Interviewer: What surface does this nanobody cover?

Designer: It lies across the strands and neighbouring loops of a STAS domain-containing protein from Pseudonocardia, on a surface that mixes hydrophobic side chains with arginines. Every structure and binding outcome here is inferred by computation, not measured.

Interviewer: The target sequence is: MRSRHRPARLDPVTVTTMALPETTGTSRPHMYRLATDALYATAFRLPSGRLVVSCLGAVDSASAAALDTFLRELIGPTRYVVLDLSGVEHLGTAAIETLVAVGRGGTRVRVRRGRTREVHRALAGSGALTVLEDG

The starting nanobody is: EVQLVESGGGLVQPGGSLRLSCTTSTSVSSLYAVGWYRQAPGKQRELVASIFGDGSKNYADSMKGRFTISRDNARNTVFLEMNNLTTEDTAVYYCNAAKLTEEDDLDIYWGQGTQVTVSS

This is the structural model for those sequences.
Amino acid sequence: MRSRHRPARLDPVTVTTMALPETTGTSRPHMYRLATDALYATAFRLPSGRLVVSCLGAVDSASAAALDTFLRELIGPTRYVVLDLSGVEHLGTAAIETLVAVGRGGTRVRVRRGRTREVHRALAGSGALTVLEDG
Amino acid sequence: EVQLVESGGGLVQPGGSLRLSCTTSTSVSSLYAVGWYRQAPGKQRELVASIFGDGSKNYADSMKGRFTISRDNARNTVFLEMNNLTTEDTAVYYCNAAKLTEEDDLDIYWGQGTQVTVSS
């Protein structure tokens, strides 16, 4: 059985910048990604500086730590992030605590849940939506 | 709402080439980004390539040099040209689009996927 040494902790502090667009001179990268055993996240930086993060898979405790580092490194001066969780099948307690902590730290966090009832129930049942915006 | 229809998947021998198409229900030039993801059996969906509204392109490192993304604005279609295919490229390939809204938000859309199988 493989150990839990899969490199979520080795990779999460590293923002993987995809190859810069060939037609841009000094433009900042448009896209960043995070990959762990359970979670694949793609962050888009909008022209306004706002961050939109699309998450796929599951946010377990190891992925939550990686996601925390990823968000904190990428959240810019606008301090506003939209998390699209519509592709997330499982949102663990550690993930919820991480997102709430980001929100309480002065970042406006808006969550888009999609159609998954498990994610909706986890957020609603935890009280996270008193800190995080829904929609 | 944006609808995405993928086509062009199929069976191909190792070393072969394939071109995938993604047709969008809205103007492809009005989208912030259109891209291709893939999901191999037992693995998570992962980015392959993206093309942004300004024409700039992004490739996952493992695909660079073998895959080319392009678009045809007149036909609202984004293409993924895949060359030198191996069995490791076997996956369902999904088109993905991001649309910038008037509220400075990003709406994300997915296609249904097209199967690519690389096999002797």

With each chain numbered sequentially, not by an antibody scheme, how do they meet?

Designer: The binder's framework covers target Tyr40 and Leu56. Its CDR1 and CDR3 loops meet target Phe44 and Leu46, CDR2 touches His30 and Met31, and aspartates in CDR3 pair with target arginines.

Interviewer: The first candidate makes the CDR3 mutations Asp104Arg and Asp107Thr. What happens?

Designer: Predicted binding is far weaker. In the parent, the best design so far, these aspartates form salt bridges with target Arg50 and Arg112, respectively. The candidate cannot be placed reliably. Removing two negative charges and adding a positive one near arginines is a plausible cause, though neither mutation is isolated.

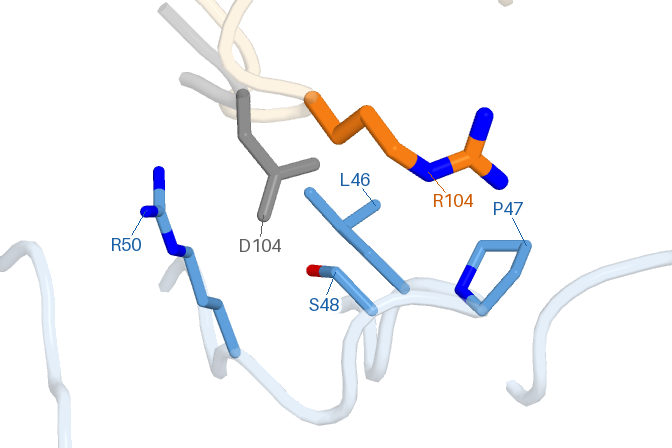
Asp104Arg is shown near target Ser48 and Arg50, with the old side chain gray, the new one orange and target residues blue. Only one of the repeated predictions is pictured each time, with dashes for its possible hydrogen bonds; a bond that most other predictions lack is treated as absent in the text.

Interviewer: What about Tyr59Trp in CDR2 with Leu106Pro in CDR3?

Designer: The predicted effect is large and positive, so this becomes the parent. Tyr59 has no consistent contact, whereas Trp59 makes a backbone hydrogen bond to target Arg33. Leu106 rests against target Phe44, Leu46 and Val52, with a backbone hydrogen bond to Arg112. Proline keeps only Leu46 and Val52 and adds Val82. The binder also shifts, bringing its Ala33 against target Phe44. This comparison cannot divide the credit.

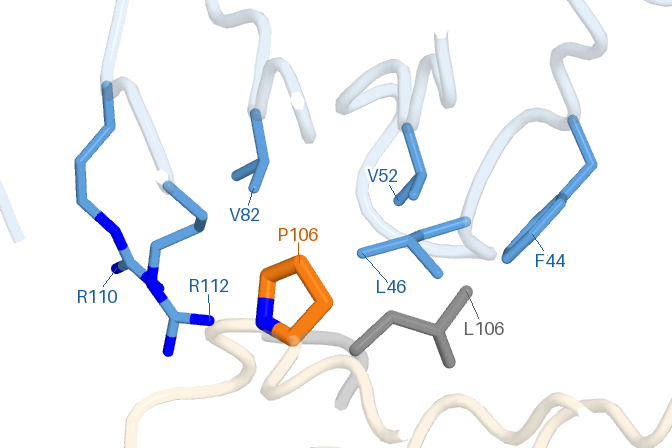
Leu106Pro is shown among target Phe44, Leu46, Val52 and Val82.

Interviewer: And Ala98Trp, in CDR3 of that new parent?

Designer: It is strongly disfavored by the calculation. Alanine touches only target Phe44, while tryptophan also reaches Val52 and Ser54. However, binder Ala33 leaves Phe44, and binder Tyr32 loses target Pro47 and its hydrogen bond to the Arg45 backbone. In this parent, the bulky ring may fit at its neighbours' expense.

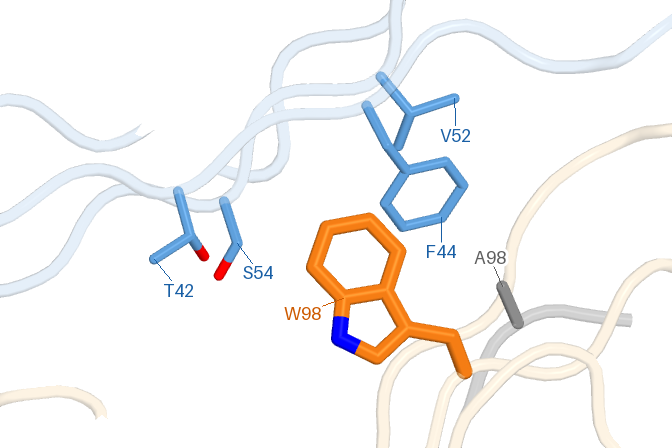
Ala98Trp is shown with target Thr42, Phe44, Val52 and Ser54.

Interviewer: Suppose Phe52Leu, in CDR2, comes with Pro106Leu.

Designer: Predicted binding is much weaker. Phe52 lies against target Pro29, His30 and Phe44, while Leu52 only grazes His30. Leu106 recovers its original contacts, but the binder moves and its Ala33 and Tyr37 stop packing against target Phe44 and Thr42. Either mutation could be responsible.

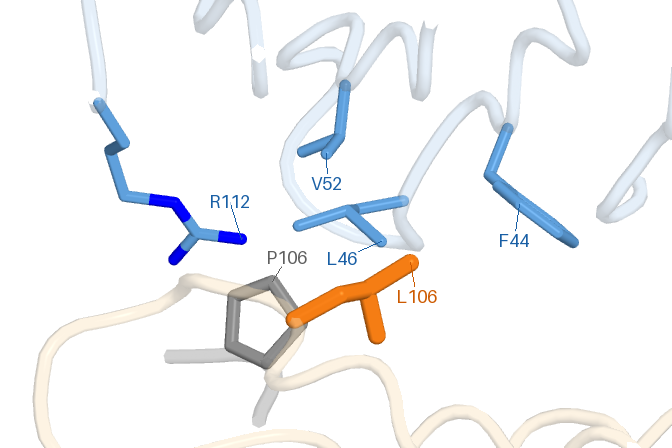
Pro106Leu is shown near target Phe44, Leu46, Val52 and Arg112, with the old binder laid onto the new pose.

Interviewer: How do Tyr32His, in CDR1, and Asp104Glu fare?

Designer: Their predicted effect is strongly negative. The parent's Tyr32 covers target Phe44, Leu46 and Pro47 and hydrogen-bonds to the Arg45 backbone, while its Asp104 has a backbone hydrogen bond to target Arg50. No dependable arrangement emerges for the candidate. Histidine's smaller, more polar ring may suit that patch poorly, but glutamate's extra length could also matter.

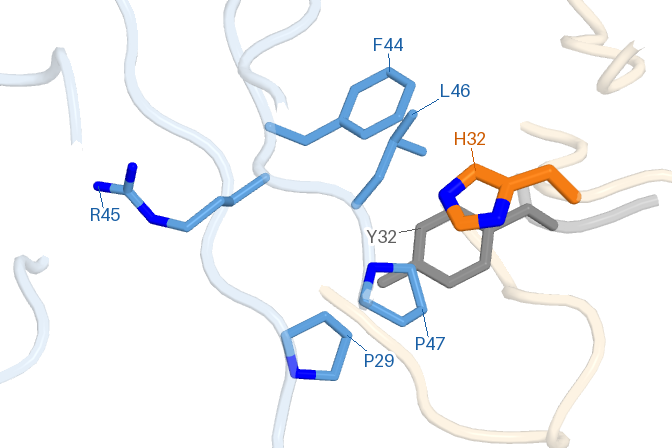
Tyr32His is shown beside target Phe44, Arg45, Leu46 and Pro47.

Interviewer: What of Ala98Pro together with Asp104Leu?

Designer: The calculation heavily disfavors them. The old residues contact target Phe44 and Arg50, respectively, and the new complex is too uncertain to read. Proline might distort the base of CDR3, and leucine removes a negative charge near an arginine, but both explanations are conjecture.

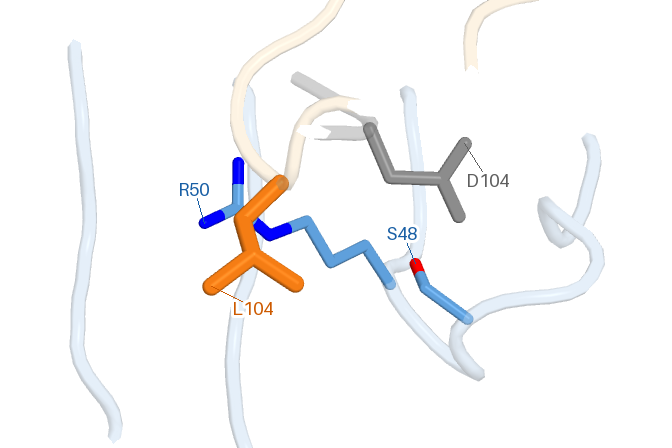
Asp104Leu is shown with target Ser48 and Arg50.

Interviewer: What does Tyr32Ser do alone?

Designer: Predicted binding is weaker. Serine touches only target Pro29, giving up tyrosine's contacts from Phe44 through Pro47. Binder Leu100 gains contact with target Phe44 and Arg45, which may partly compensate for the missing ring.

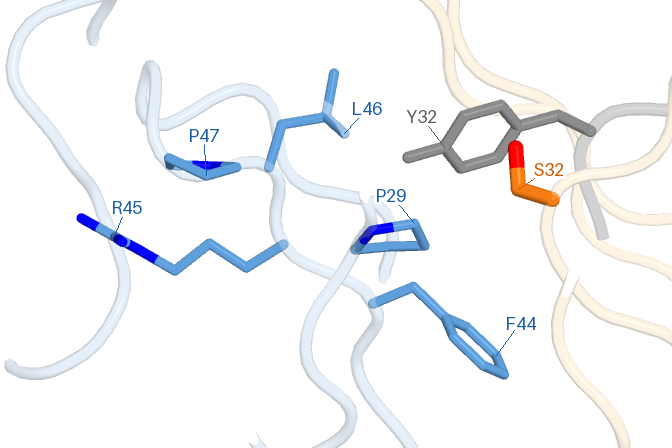
Tyr32Ser is shown near target Pro29, Phe44, Leu46 and Pro47.

Interviewer: And Pro106Leu by itself?

Designer: That has a large negative predicted effect. Leucine trades target Val82 for Phe44 and the backbone bond to Arg112. The binder shifts, losing the packing of its Ala33, Tyr37 and Phe52 against target Phe44, Thr42 and Pro29, respectively. Since Trp59 stays, proline itself matters in this parent, perhaps through how it seats the whole binder.

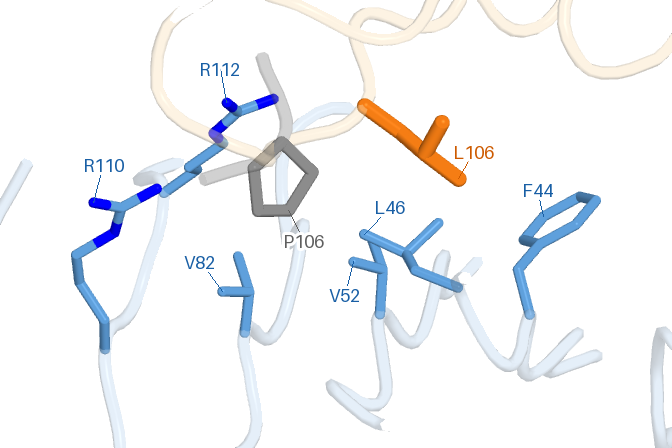
Pro106Leu is shown among target Phe44, Leu46, Val82 and Arg112.

Interviewer: Then Phe52Leu by itself?

Designer: It is disfavored by the calculation. Leucine retains target Pro29 and Phe44 but loses His30, and binder Ile108 comes away from target Val52. In this arrangement, the broader aromatic ring seems to cover the loop better.

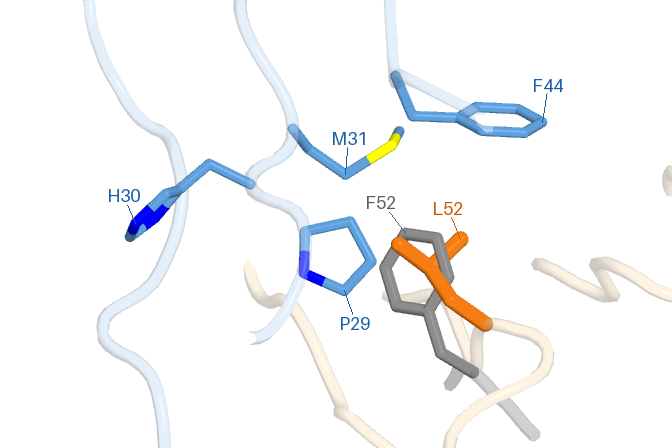
Phe52Leu is shown with target Pro29, His30, Met31 and Phe44.

Interviewer: What if Ala98Trp and Pro106Leu come together?

Designer: Predicted binding is stronger, and this becomes the parent, although each mutation alone is strongly disfavored. Trp98 extends beyond alanine's Phe44 contact to target Thr42, Val52 and Ser54. Leu106 gives up target Val82 and regains Phe44 and Arg112. Binder Ala33 now keeps its Phe44 contact, which either single mutation loses. The two side chains may jointly support a fit that neither achieves separately.

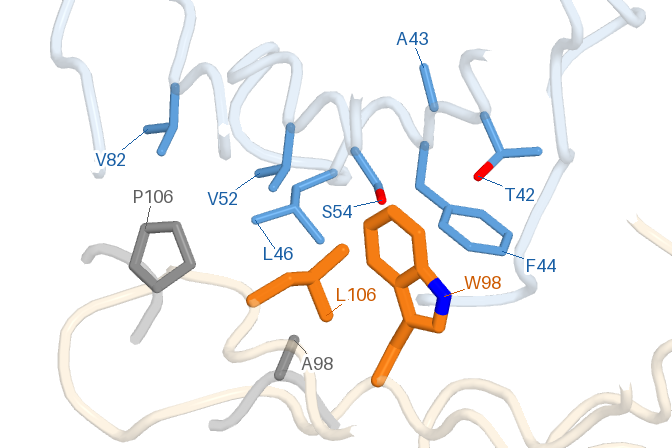
Ala98Trp and Pro106Leu are shown with target Thr42, Phe44, Leu46, Val52 and Ser54.

Interviewer: How does Asp105Tyr, in CDR3, compare with that parent?

Designer: It is predicted to bind far more weakly. Asp105 forms salt bridges with target Arg110 and Arg112. Tyrosine leans on Val82 and Arg110 and hydrogen-bonds to the latter, but a neutral ring apparently cannot replace the charge pairing. Binder Ala33 also loses target Phe44.

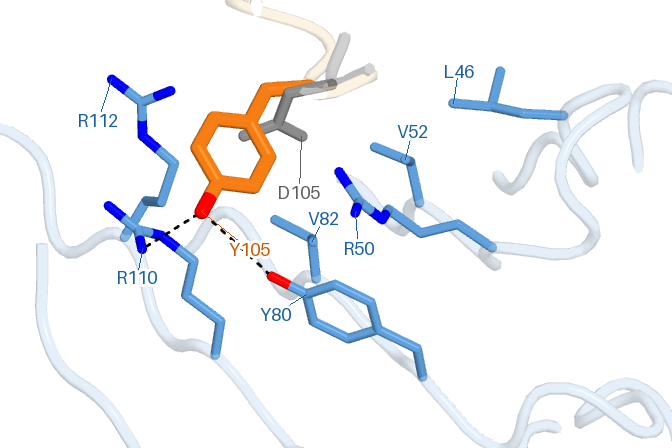
Asp105Tyr is shown near target Val82, Arg110 and Arg112.

Interviewer: And Phe52Leu on the present parent?

Designer: Here it is favored by the calculation and carried forward. Both side chains touch target Pro29, Met31 and Phe44. Binder Asp54 and Asn58 gain packing against target Pro29 and Met31, while some framework contacts disappear. This parent's Phe52 has no His30 contact to lose, which may make leucine less costly, but the contacts do not clearly explain the gain.

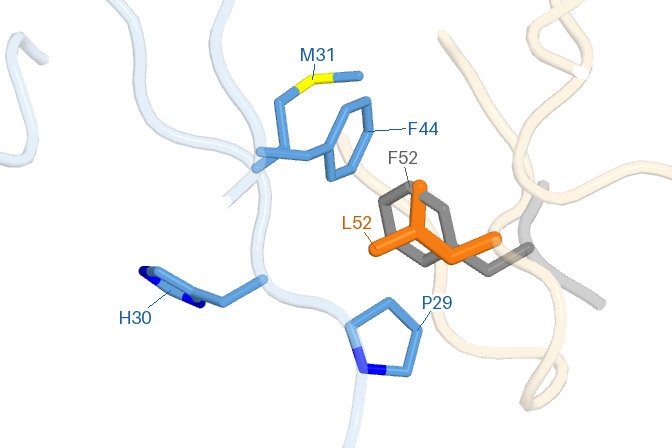
Phe52Leu is shown beside target Pro29, His30, Met31 and Phe44.

Interviewer: What about Asp54Leu in CDR2 with Ile108Arg in CDR3?

Designer: The predicted effect is sharply negative. Asp54 touches target Pro29, while Leu54 finds no lasting partner. Ile108 sits against target Ser54 and Asp84, whereas arginine hydrogen-bonds to Ser54 and Ser86. Binder Leu52 also loses target Phe44, and binder Trp59 its bond to Arg33. The losses may outweigh the new bonds, but neither mutation can be singled out.

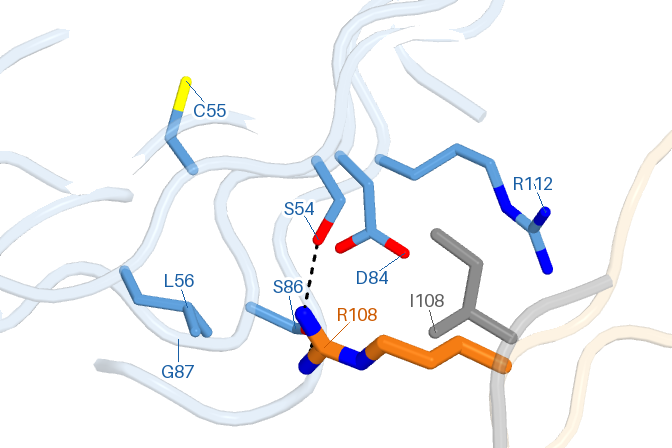
Ile108Arg is shown with target Ser54, Asp84 and Ser86.

Interviewer: How does Leu106Trp fare?

Designer: Predicted binding is far weaker. Leucine fits against target Phe44, Leu46 and Val52, while the tryptophan candidate has no trustworthy placement. With binder Trp98 already on that patch, another large ring may not have room.

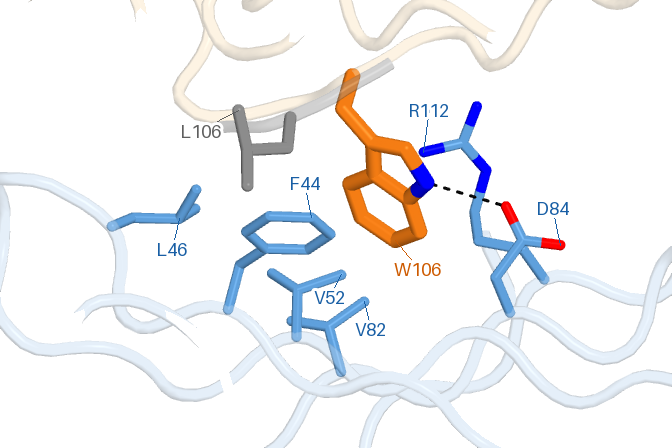
Leu106Trp is shown among target Phe44, Leu46, Val52 and Arg112.

Interviewer: And Tyr32Leu?

Designer: The calculation strongly disfavors it. Leucine keeps target Pro29 and Phe44 but loses Leu46. The binder shifts, its Leu106 leaves Phe44, and its Asp105 loses the salt bridge to target Arg112. Hydrophobicity alone seems insufficient, so tyrosine's reach and shape probably matter.

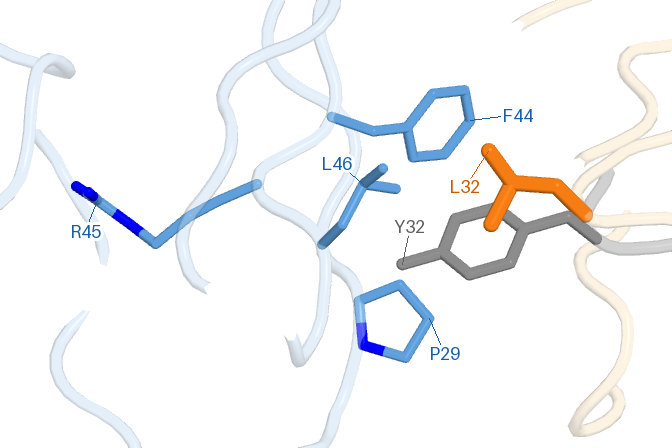
Tyr32Leu is shown with target Pro29, Phe44, Arg45 and Leu46.

Interviewer: Which design is best overall?

Designer: The one carrying Phe52Leu, Tyr59Trp and Ala98Trp, with Leu106 restored. Its predicted binding is far stronger than the starting nanobody's, and its interface is modelled with confidence. Its sequence is: EVQLVESGGGLVQPGGSLRLSCTTSTSVSSLYAVGWYRQAPGKQRELVASILGDGSKNWADSMKGRFTISRDNARNTVFLEMNNLTTEDTAVYYCNAWKLTEEDDLDIYWGQGTQVTVSS

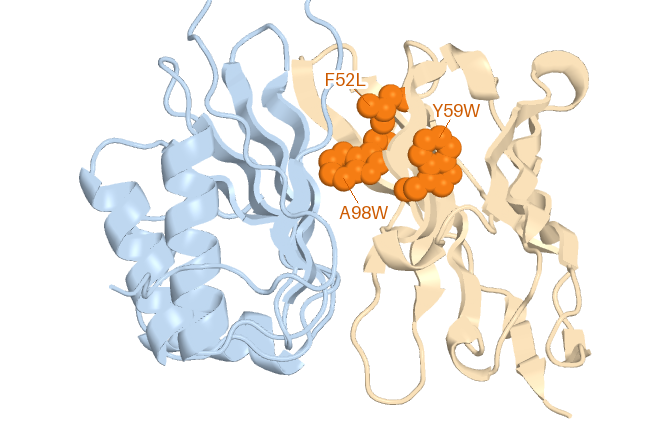
The whole final complex is shown with the target pale blue, the binder pale orange and the side chains that differ from the start as orange spheres.

Interviewer: So what does this target want from a binder?

Designer: The predictions favor well-fitted hydrophobic cover over target Phe44, Leu46 and Val52, supplied by binder Tyr32 and by Trp98 paired with Leu106. With alanine at binder position 98, they prefer proline at 106. Against the target's Pro29 loop, they favor binder Leu52 alongside Trp98 and Leu106, but Phe52 alongside Ala98 and Pro106.

They also favor negative charge facing the target's arginines, most clearly binder Asp105 at Arg110 and Arg112. Keeping binder Asp104 and Asp107 looks prudent, although neither is changed alone, and Trp59's own contribution is unresolved. The calculations argue against smaller side chains at binder position 32, tryptophan at 106, trading salt bridges for neutral contacts, and assuming that a mutation keeps its effect when the residues sharing its patch change.